Editing a nanobody against a Campylobacter GTP cyclohydrolase 1 type 2 homolog

The target is a GTP cyclohydrolase 1 type 2 homolog from Campylobacter, and the binder is a 112-residue nanobody.

Target sequence: MKTGEIYEILNATAPFCDAEAWDNSGLMLGNLDDEISKIYLSLDVTSELVREAEADSLFVVHHPLIFSPLKSLDPRLYPANLIYDMIRKNISLIAMHTNFDKHVLNGFVAREILKFEITDEREFLVFMRADLSFEALCAQIKRKLGIEHLRAVKTKNFIRNIALCTGSGSELNQSLGVDCFITGDIKYHAALQNLENGVSLIDINHFESERYFGRALAPFLQKSEIEVIISEQKNPFTYY

Starting nanobody: EVQLVESGGGLVQAGGSLRLSCVASGIDLEDNLLAWYRQPPGNERDWVATIVDEFTAYADSVKGRFTVSRDNAKNTLYLQMNSLEPEDTATYYCWDVLKRIWGQGTLVTVSS

Backbone model:
Amino acid sequence: MKTGEIYEILNATAPFCDAEAWDNSGLMLGNLDDEISKIYLSLDVTSELVREAEADSLFVVHHPLIFSPLKSLDPRLYPANLIYDMIRKNISLIAMHTNFDKHVLNGFVAREILKFEITDEREFLVFMRADLSFEALCAQIKRKLGIEHLRAVKTKNFIRNIALCTGSGSELNQSLGVDCFITGDIKYHAALQNLENGVSLIDINHFESERYFGRALAPFLQKSEIEVIISEQKNPFTYY
Amino acid sequence: EVQLVESGGGLVQAGGSLRLSCVASGIDLEDNLLAWYRQPPGNERDWVATIVDEFTAYADSVKGRFTVSRDNAKNTLYLQMNSLEPEDTATYYCWDVLKRIWGQGTLVTVSS
Repeated sequence: MKTGEIYEILNATAPFCDAEAWDNSGLMLGNLDDEISKIYLSLDVTSELVREAEADSLFVVHHPLIFSPLKSLDPRLYPANLIYDMIRKNISLIAMHTNFDKHVLNGFVAREILKFEITDEREFLVFMRADLSFEALCAQIKRKLGIEHLRAVKTKNFIRNIALCTGSGSELNQSLGVDCFITGDIKYHAALQNLENGVSLIDINHFESERYFGRALAPFLQKSEIEVIISEQKNPFTYY
Repeated sequence: EVQLVESGGGLVQAGGSLRLSCVASGIDLEDNLLAWYRQPPGNERDWVATIVDEFTAYADSVKGRFTVSRDNAKNTLYLQMNSLEPEDTATYYCWDVLKRIWGQGTLVTVSS
């Protein structure tokens, strides 16, 4: 099976042209005519994934391995070390990043993992009805996303409505009209600003909110008759 | 020979509804990945929705208004279009992604 046949399936799932202008979604290593025997789905490219993968495979990842233009390729340093190893194994790479966030990933997490009543969906945002105390909302989120420790900003005791953006979405919290905004990678001053503005926040972490990428994508590949492996990636953070 | 034949298009008032059908022959829909595309007058084809088994994906412009479904017993793909707007005016095509085969299209016109 050729990489180009998989590329067309991915494009019919979440068109690459719908990625943000600053993004790097699409084919990143290899070419569309390459013959492939196996597909690996992963949040990121990691050294463990490259080591374990078979040669002549395709990686489909959420986060582009090459995001900004590279000025040099030092094989001792990330990402060049992984690029060299992938080239040696004849591994192709496609990223499904902001186009997949928009069309599949945020909706999947909201619908299949969190399971709150969805009231609206717009680009990266999913709006939901909670009608819970802040503590009950946090407890449900911890349980459903498998997060042992949450950071949160509490400004209200009762949360009627919420908005979600998985990964790093603090910049999207612009007059959304919700009691609580839920995203990952919340920086200190974003938290302070929302505390002072009376908007509650829940930080669901980047990894824990997006690790569902493989589960969300795999169904769209299941009829292609090629073996699809959902790779388990470890959280780069360890908590003490 | 694989064929996809769309039907159900027509003229409808803004705010109205239509259901499009795509009848497949020469393949079983259950074994395939299927999509709806639309081509507005004078423009390129735009993706609308994709379905595989119970899994669906939608373009932002149609989320909450359109629903893709299928009936395997009738070998038919459906697109339920609600709350139609003049911007939904287009020729609608079904597409078998794996076989790379288009239907002939059905015209939908939404008047204000």

The site includes a hydrophobic helical patch formed by target Ile9, Ala12, Pro219 and Phe220, with Gln222, Lys223 and Ser224 in an adjoining loop and His103 nearby. Numbering is sequential along each chain and follows no antibody scheme. All structures and outcomes are computed predictions, untested by experiment.

Each mutant is made from, and compared with, the working design, meaning the best nanobody so far. Edited residues always belong to the binder.

1. With glutamate in place of Asp53 and leucine in place of Phe55, both in CDR2, the mutant ranks far lower. Asp53 hydrogen-bonds to target Gln222 and forms a salt bridge with target Lys223, while Phe55 rests on target Pro219 and Phe220. The mutant cannot be placed reliably, so its contacts are unknown.

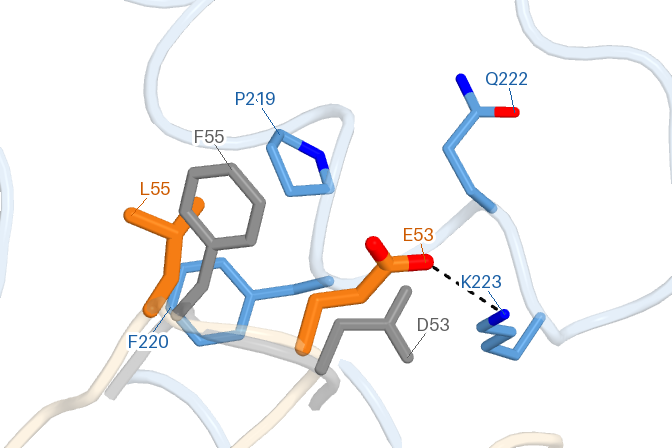
Binder Phe55 to leucine and Asp53 to glutamate, with old side chains gray, new ones orange, and target Pro219, Phe220, Gln222 and Lys223 blue. Dashes in these pictures mark polar contacts in a single prediction; the text goes by what most predictions agree on, which may be fewer bonds.

2. Aspartate in place of Asn32, isoleucine in place of Phe55 and tyrosine in place of Leu98 come out ahead in the prediction, and all enter the working design. In CDR3, Tyr98 keeps leucine's packing against target Ile9, Lys223 and Ser224 and adds a hydrogen bond to the backbone of target Phe220. That bond plausibly helps, though no edit is isolated. Ile55 covers the same residues as phenylalanine, and Asp32 in CDR1 makes no lasting contact. Elsewhere, binder Asp31 meets target Lys223 and binder Arg100 pairs with target Glu8, while binder Trp47, Val52 and Ala57 lose some packing.

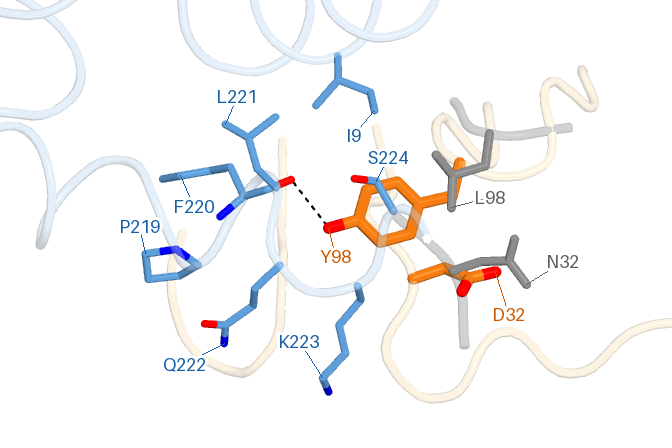
Binder Leu98 to tyrosine and Asn32 to aspartate, with target Ile9, Phe220, Lys223 and Ser224.

3. Computed binding falls sharply with isoleucine in place of Leu33 and arginine in place of Lys99. Leu33, in CDR1, lies against target Ile9 and Phe220, whereas Lys99 has no steady partner. No dependable pose emerges; isoleucine's branch near the backbone may fit this patch poorly.

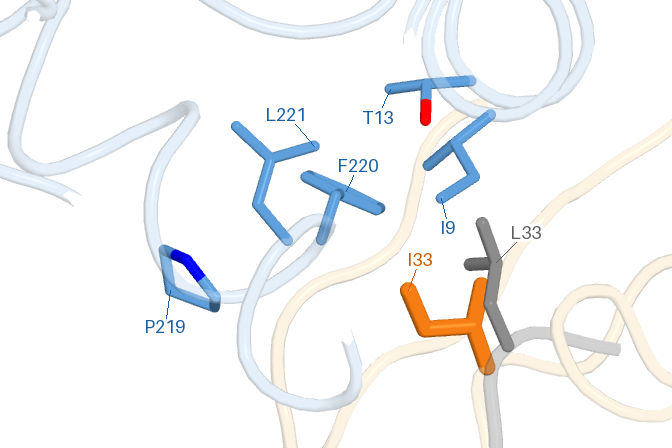
Binder Leu33 to isoleucine, with target Ile9, Thr13 and Phe220.

4. A mutant with methionine in place of Leu33 and glycine in place of Arg100 is predicted to bind far worse. Met33 keeps leucine's partners and also reaches target Ala12 and Thr13, but Gly100 loses the salt bridge to target Glu8. The lost charge, a looser CDR3 or methionine's shape could each outweigh the added contacts.

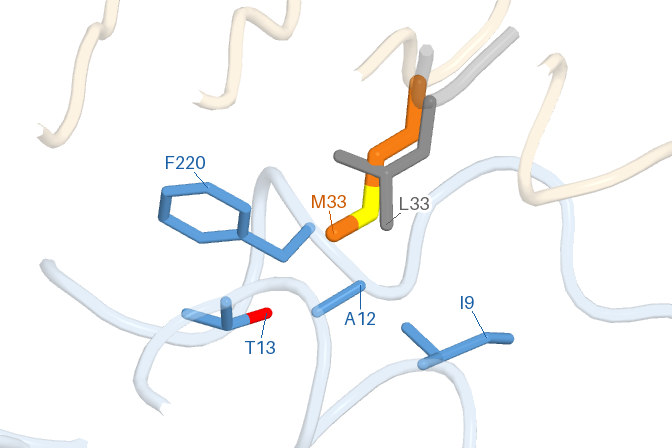
Binder Leu33 to methionine, with target Ile9, Ala12, Thr13 and Phe220.

5. Alanine in place of Asp31, together with isoleucine in place of Leu33, ranks much lower. Asp31 forms a salt bridge with target Lys223, which alanine cannot supply, and the leucine against target Ile9 and Phe220 again changes shape. The modelled complex is too uncertain to show which matters.

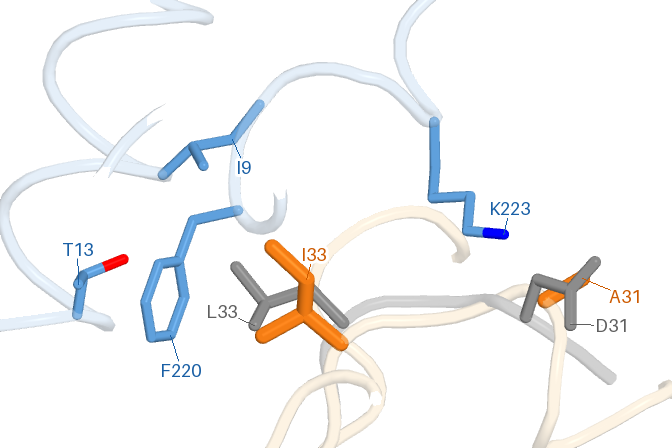
Binder Leu33 to isoleucine and Asp31 to alanine, with target Ile9, Phe220 and Lys223.

6. Glutamine in place of Tyr98 and serine in place of Arg100 leave the mutant far behind in the prediction. The edits remove both the ring lying against target Ile9, Lys223 and Ser224 and the charge facing target Glu8. No settled pose remains, perhaps because CDR3 loses too much of its hold.

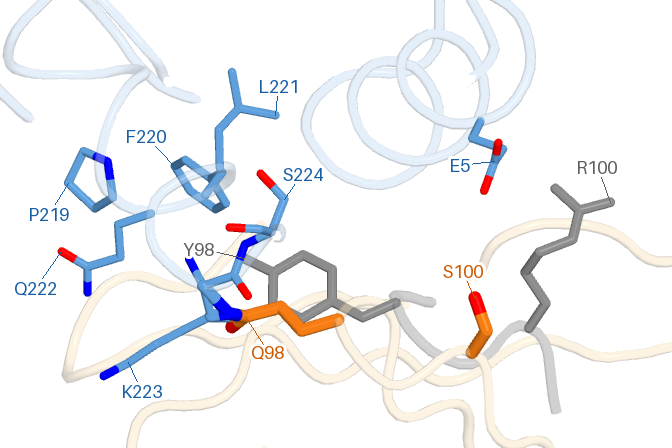
Binder Tyr98 to glutamine and Arg100 to serine, with target Glu5, Phe220, Lys223 and Ser224.

7. With glutamine in place of Ile55 and threonine in place of Val97, the nanobody is predicted to bind much more weakly. Ile55 covers target Pro219 and Phe220, and Val97 in CDR3 covers target Ile9 and Ala12. The new contacts are unresolved, but polar groups probably pay to shed water against these nonpolar surfaces.

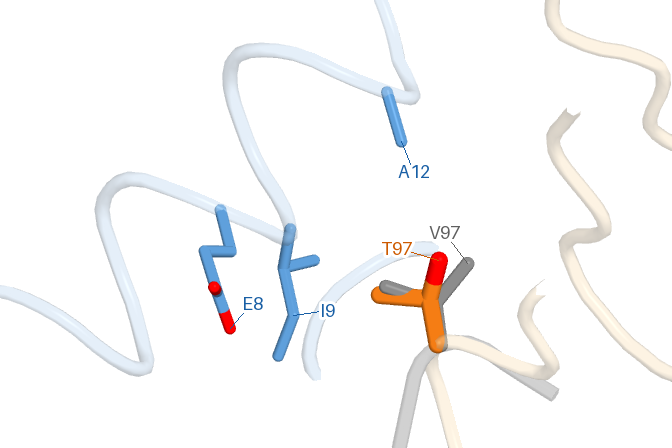
Binder Val97 to threonine, with target Glu8, Ile9 and Ala12.

8. Arginine in place of both Asp31 and Tyr98 sends computed binding steeply down. Both original residues touch target Lys223, so the edits would put positive charges beside a lysine while removing a salt bridge. Repulsion is a reasonable inference, although there is no trustworthy pose to confirm it.

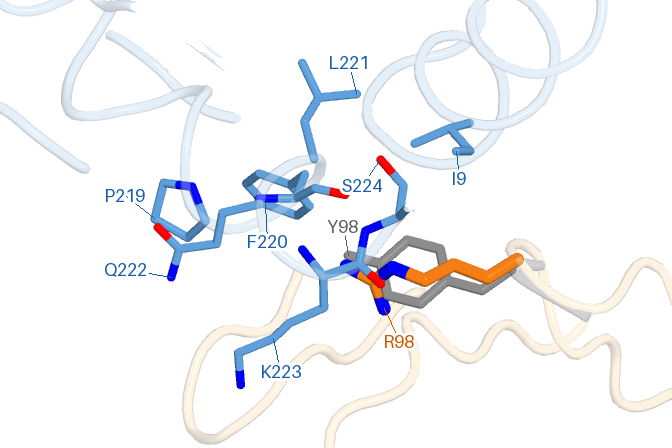
Binder Tyr98 to arginine, overlaid on the earlier design's pose, with target Ile9, Phe220 and Lys223.

9. The mutant carrying valine in place of Leu33 and methionine in place of Tyr98 ranks far lower. The shorter Val33 still touches target Phe220 but no longer reaches target Ile9. Met98 keeps tyrosine's packing partners without its hydrogen bond. Binder Ile55 gains target Phe108, while binder Glu54 approaches the like-charged target Glu112, suggesting a shifted, less suitable fit.

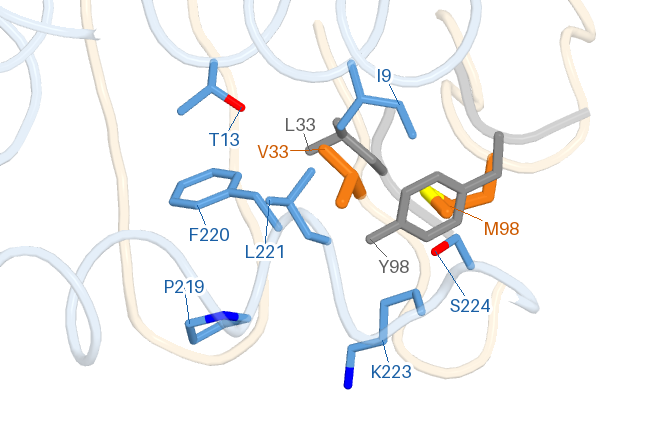
Binder Tyr98 to methionine and Leu33 to valine, with target Ile9, Phe220, Lys223 and Ser224.

10. Alanine in place of Leu33 and threonine in place of Val97 come out far behind in the prediction. Both original side chains press on target Ile9. Shrinking one and making the other polar may leave it poorly covered, though the mutant's placement is uncertain.

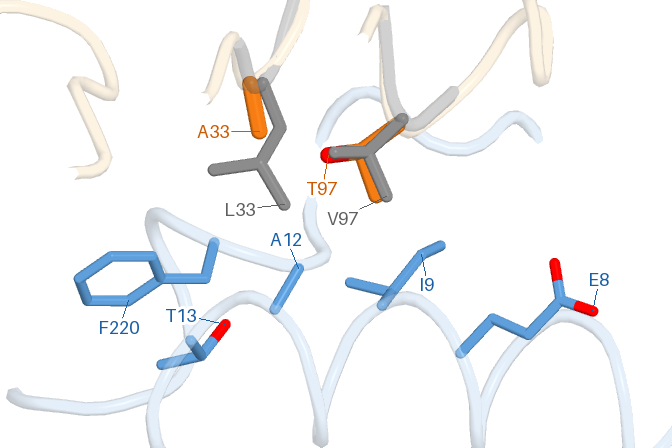
Binder Val97 to threonine and Leu33 to alanine, overlaid on the earlier design's pose, with target Ile9, Ala12 and Phe220.

11. With glutamate in place of Asp31 and glutamine in place of Tyr58, computed binding goes up, and this becomes the working design. Glu31 preserves the packing and salt bridge with target Lys223. In CDR2, Gln58 only grazes target His103, where Tyr58 makes a hydrogen bond through its backbone. These contacts do not explain the gain.

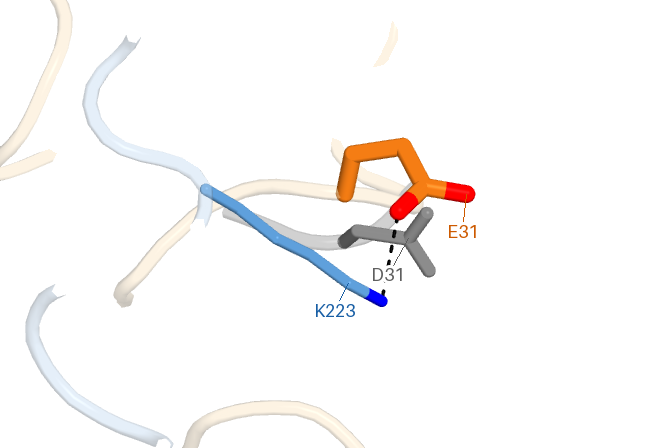
Binder Asp31 to glutamate, with target Lys223.

12. Glutamate in place of Asp53 and tyrosine in place of Ala59 give a mutant predicted to bind far worse. Asp53 pairs with target Lys223, and Ala59 just brushes target His103. A longer acid may misalign the salt bridge, or the ring may crowd the histidine; without a reliable pose, both remain conjecture.

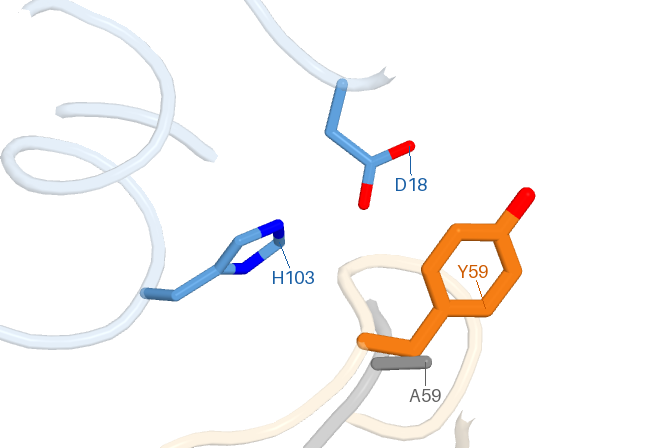
Binder Ala59 to tyrosine, with target Asp18 and His103.

13. With aspartate in place of Glu31 and valine in place of Ala57, the mutant is predicted to bind more tightly and becomes the working design. Either acid at position 31 pairs with target Lys223. Ala57 in CDR2 only skims target Thr13, His103 and Val104, whereas the larger Val57 settles against target Phe220. This hydrophobic contact is the likelier cause, but it is not tested alone.

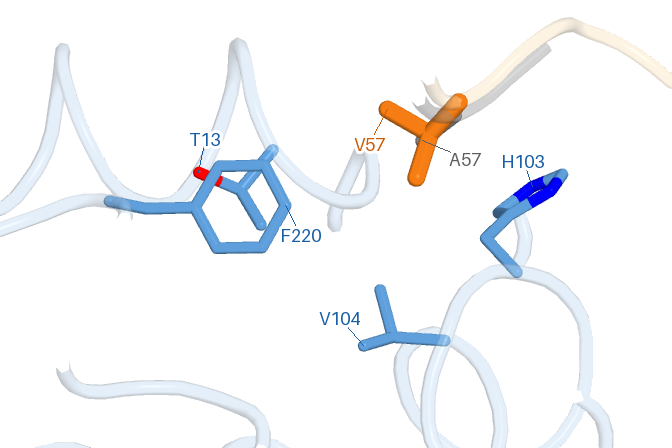
Binder Ala57 to valine, with target Thr13, His103, Val104 and Phe220.

14. Glutamate in place of both Thr50 and Asp53, plus isoleucine in place of Arg100, ranks far lower. Thr50 in CDR2 hydrogen-bonds to the backbone of target Ala12, Asp53 pairs with target Lys223, and Arg100 now bridges target Glu5 and Glu8. No clear pose results. Isoleucine cannot form those bridges, and a charge may be hard to accommodate at position 50.

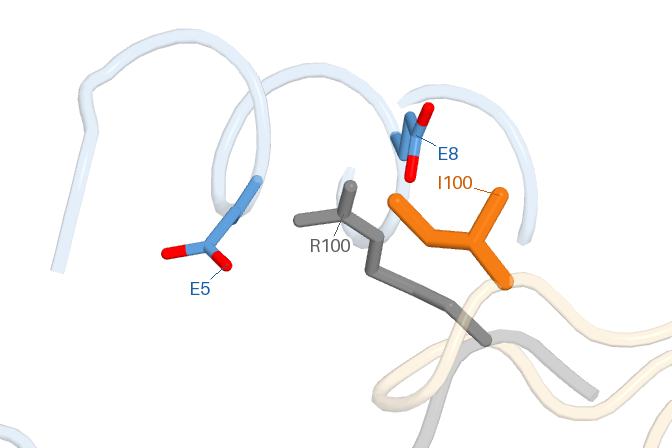
Binder Arg100 to isoleucine, overlaid on the earlier design's pose, with target Glu5 and Glu8.

15. Glutamine in place of Leu33 and glutamate in place of Tyr98 lower computed binding greatly. Both original residues contact target Ile9 and Phe220. The new arrangement is undetermined, but an amide and an acid are probably poor cover for this hydrophobic patch.

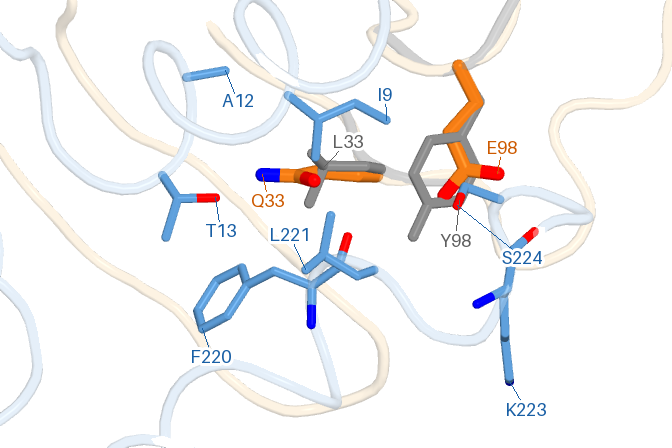
Binder Tyr98 to glutamate and Leu33 to glutamine, overlaid on the earlier design's pose, with target Ile9, Phe220 and Lys223.

16. With isoleucine in place of Leu33, phenylalanine in place of Tyr98 and tryptophan in place of Arg100, the nanobody is predicted to bind far more weakly. Phenylalanine lacks a hydroxyl to offer the backbone of target Phe220, and tryptophan has no charge for target Glu5 and Glu8. The pose is unreliable, and Ile33 also appears in other low-ranking mutants, so no single edit can be blamed.

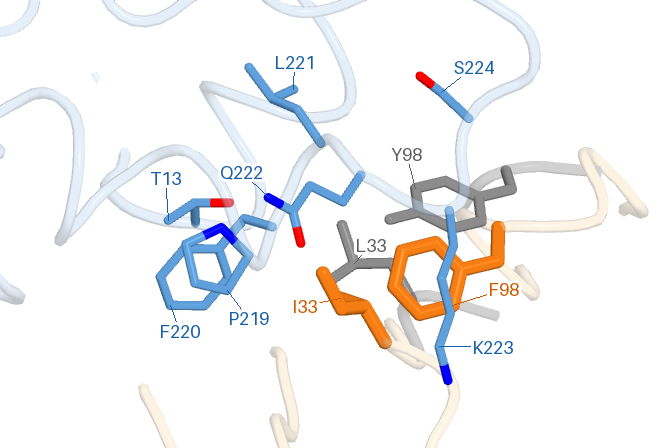
Binder Tyr98 to phenylalanine and Leu33 to isoleucine, with target Thr13, Phe220, Lys223 and Ser224.

The best design overall is mutant 13, which ranks far higher than the start and differs from it by Asp32, Ile55, Val57, Gln58 and Tyr98.

Final nanobody: EVQLVESGGGLVQAGGSLRLSCVASGIDLEDDLLAWYRQPPGNERDWVATIVDEITVQADSVKGRFTVSRDNAKNTLYLQMNSLEPEDTATYYCWDVYKRIWGQGTLVTVSS

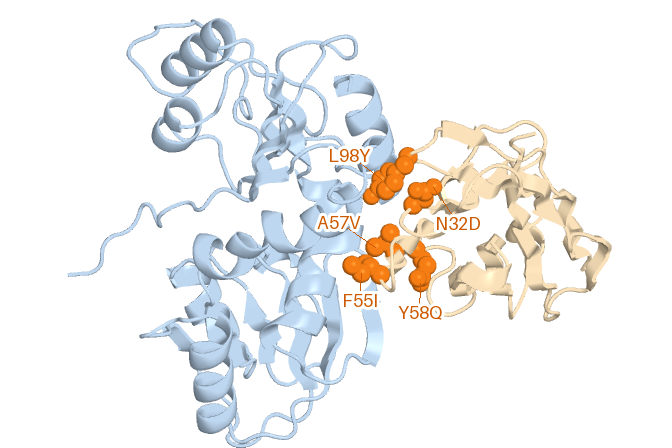
The whole final complex, with the target pale blue, the binder pale orange and side chains that differ from the start as orange spheres.

The predictions favor hydrophobic cover over target Ile9, Ala12, Pro219 and Phe220, supplied by binder Leu33, Val52, Ile55, Val57 and Val97. They favor tyrosine at binder position 98, where it both packs and hydrogen-bonds to the target backbone. Binder Trp47 and Thr50 add bonds to the backbone of target Ala12. Around this core, the preferred charges are complementary: either acid at binder position 31 and aspartate at 53 for target Lys223, and arginine at 100 for target Glu5 and Glu8.

The predictions disfavor replacing binder Leu33, Tyr98 or Arg100, lengthening Asp53, putting polar groups on the hydrophobic patch, and placing positive charge beside target Lys223. Every mutant combines edits, so these preferences at individual positions remain inferences.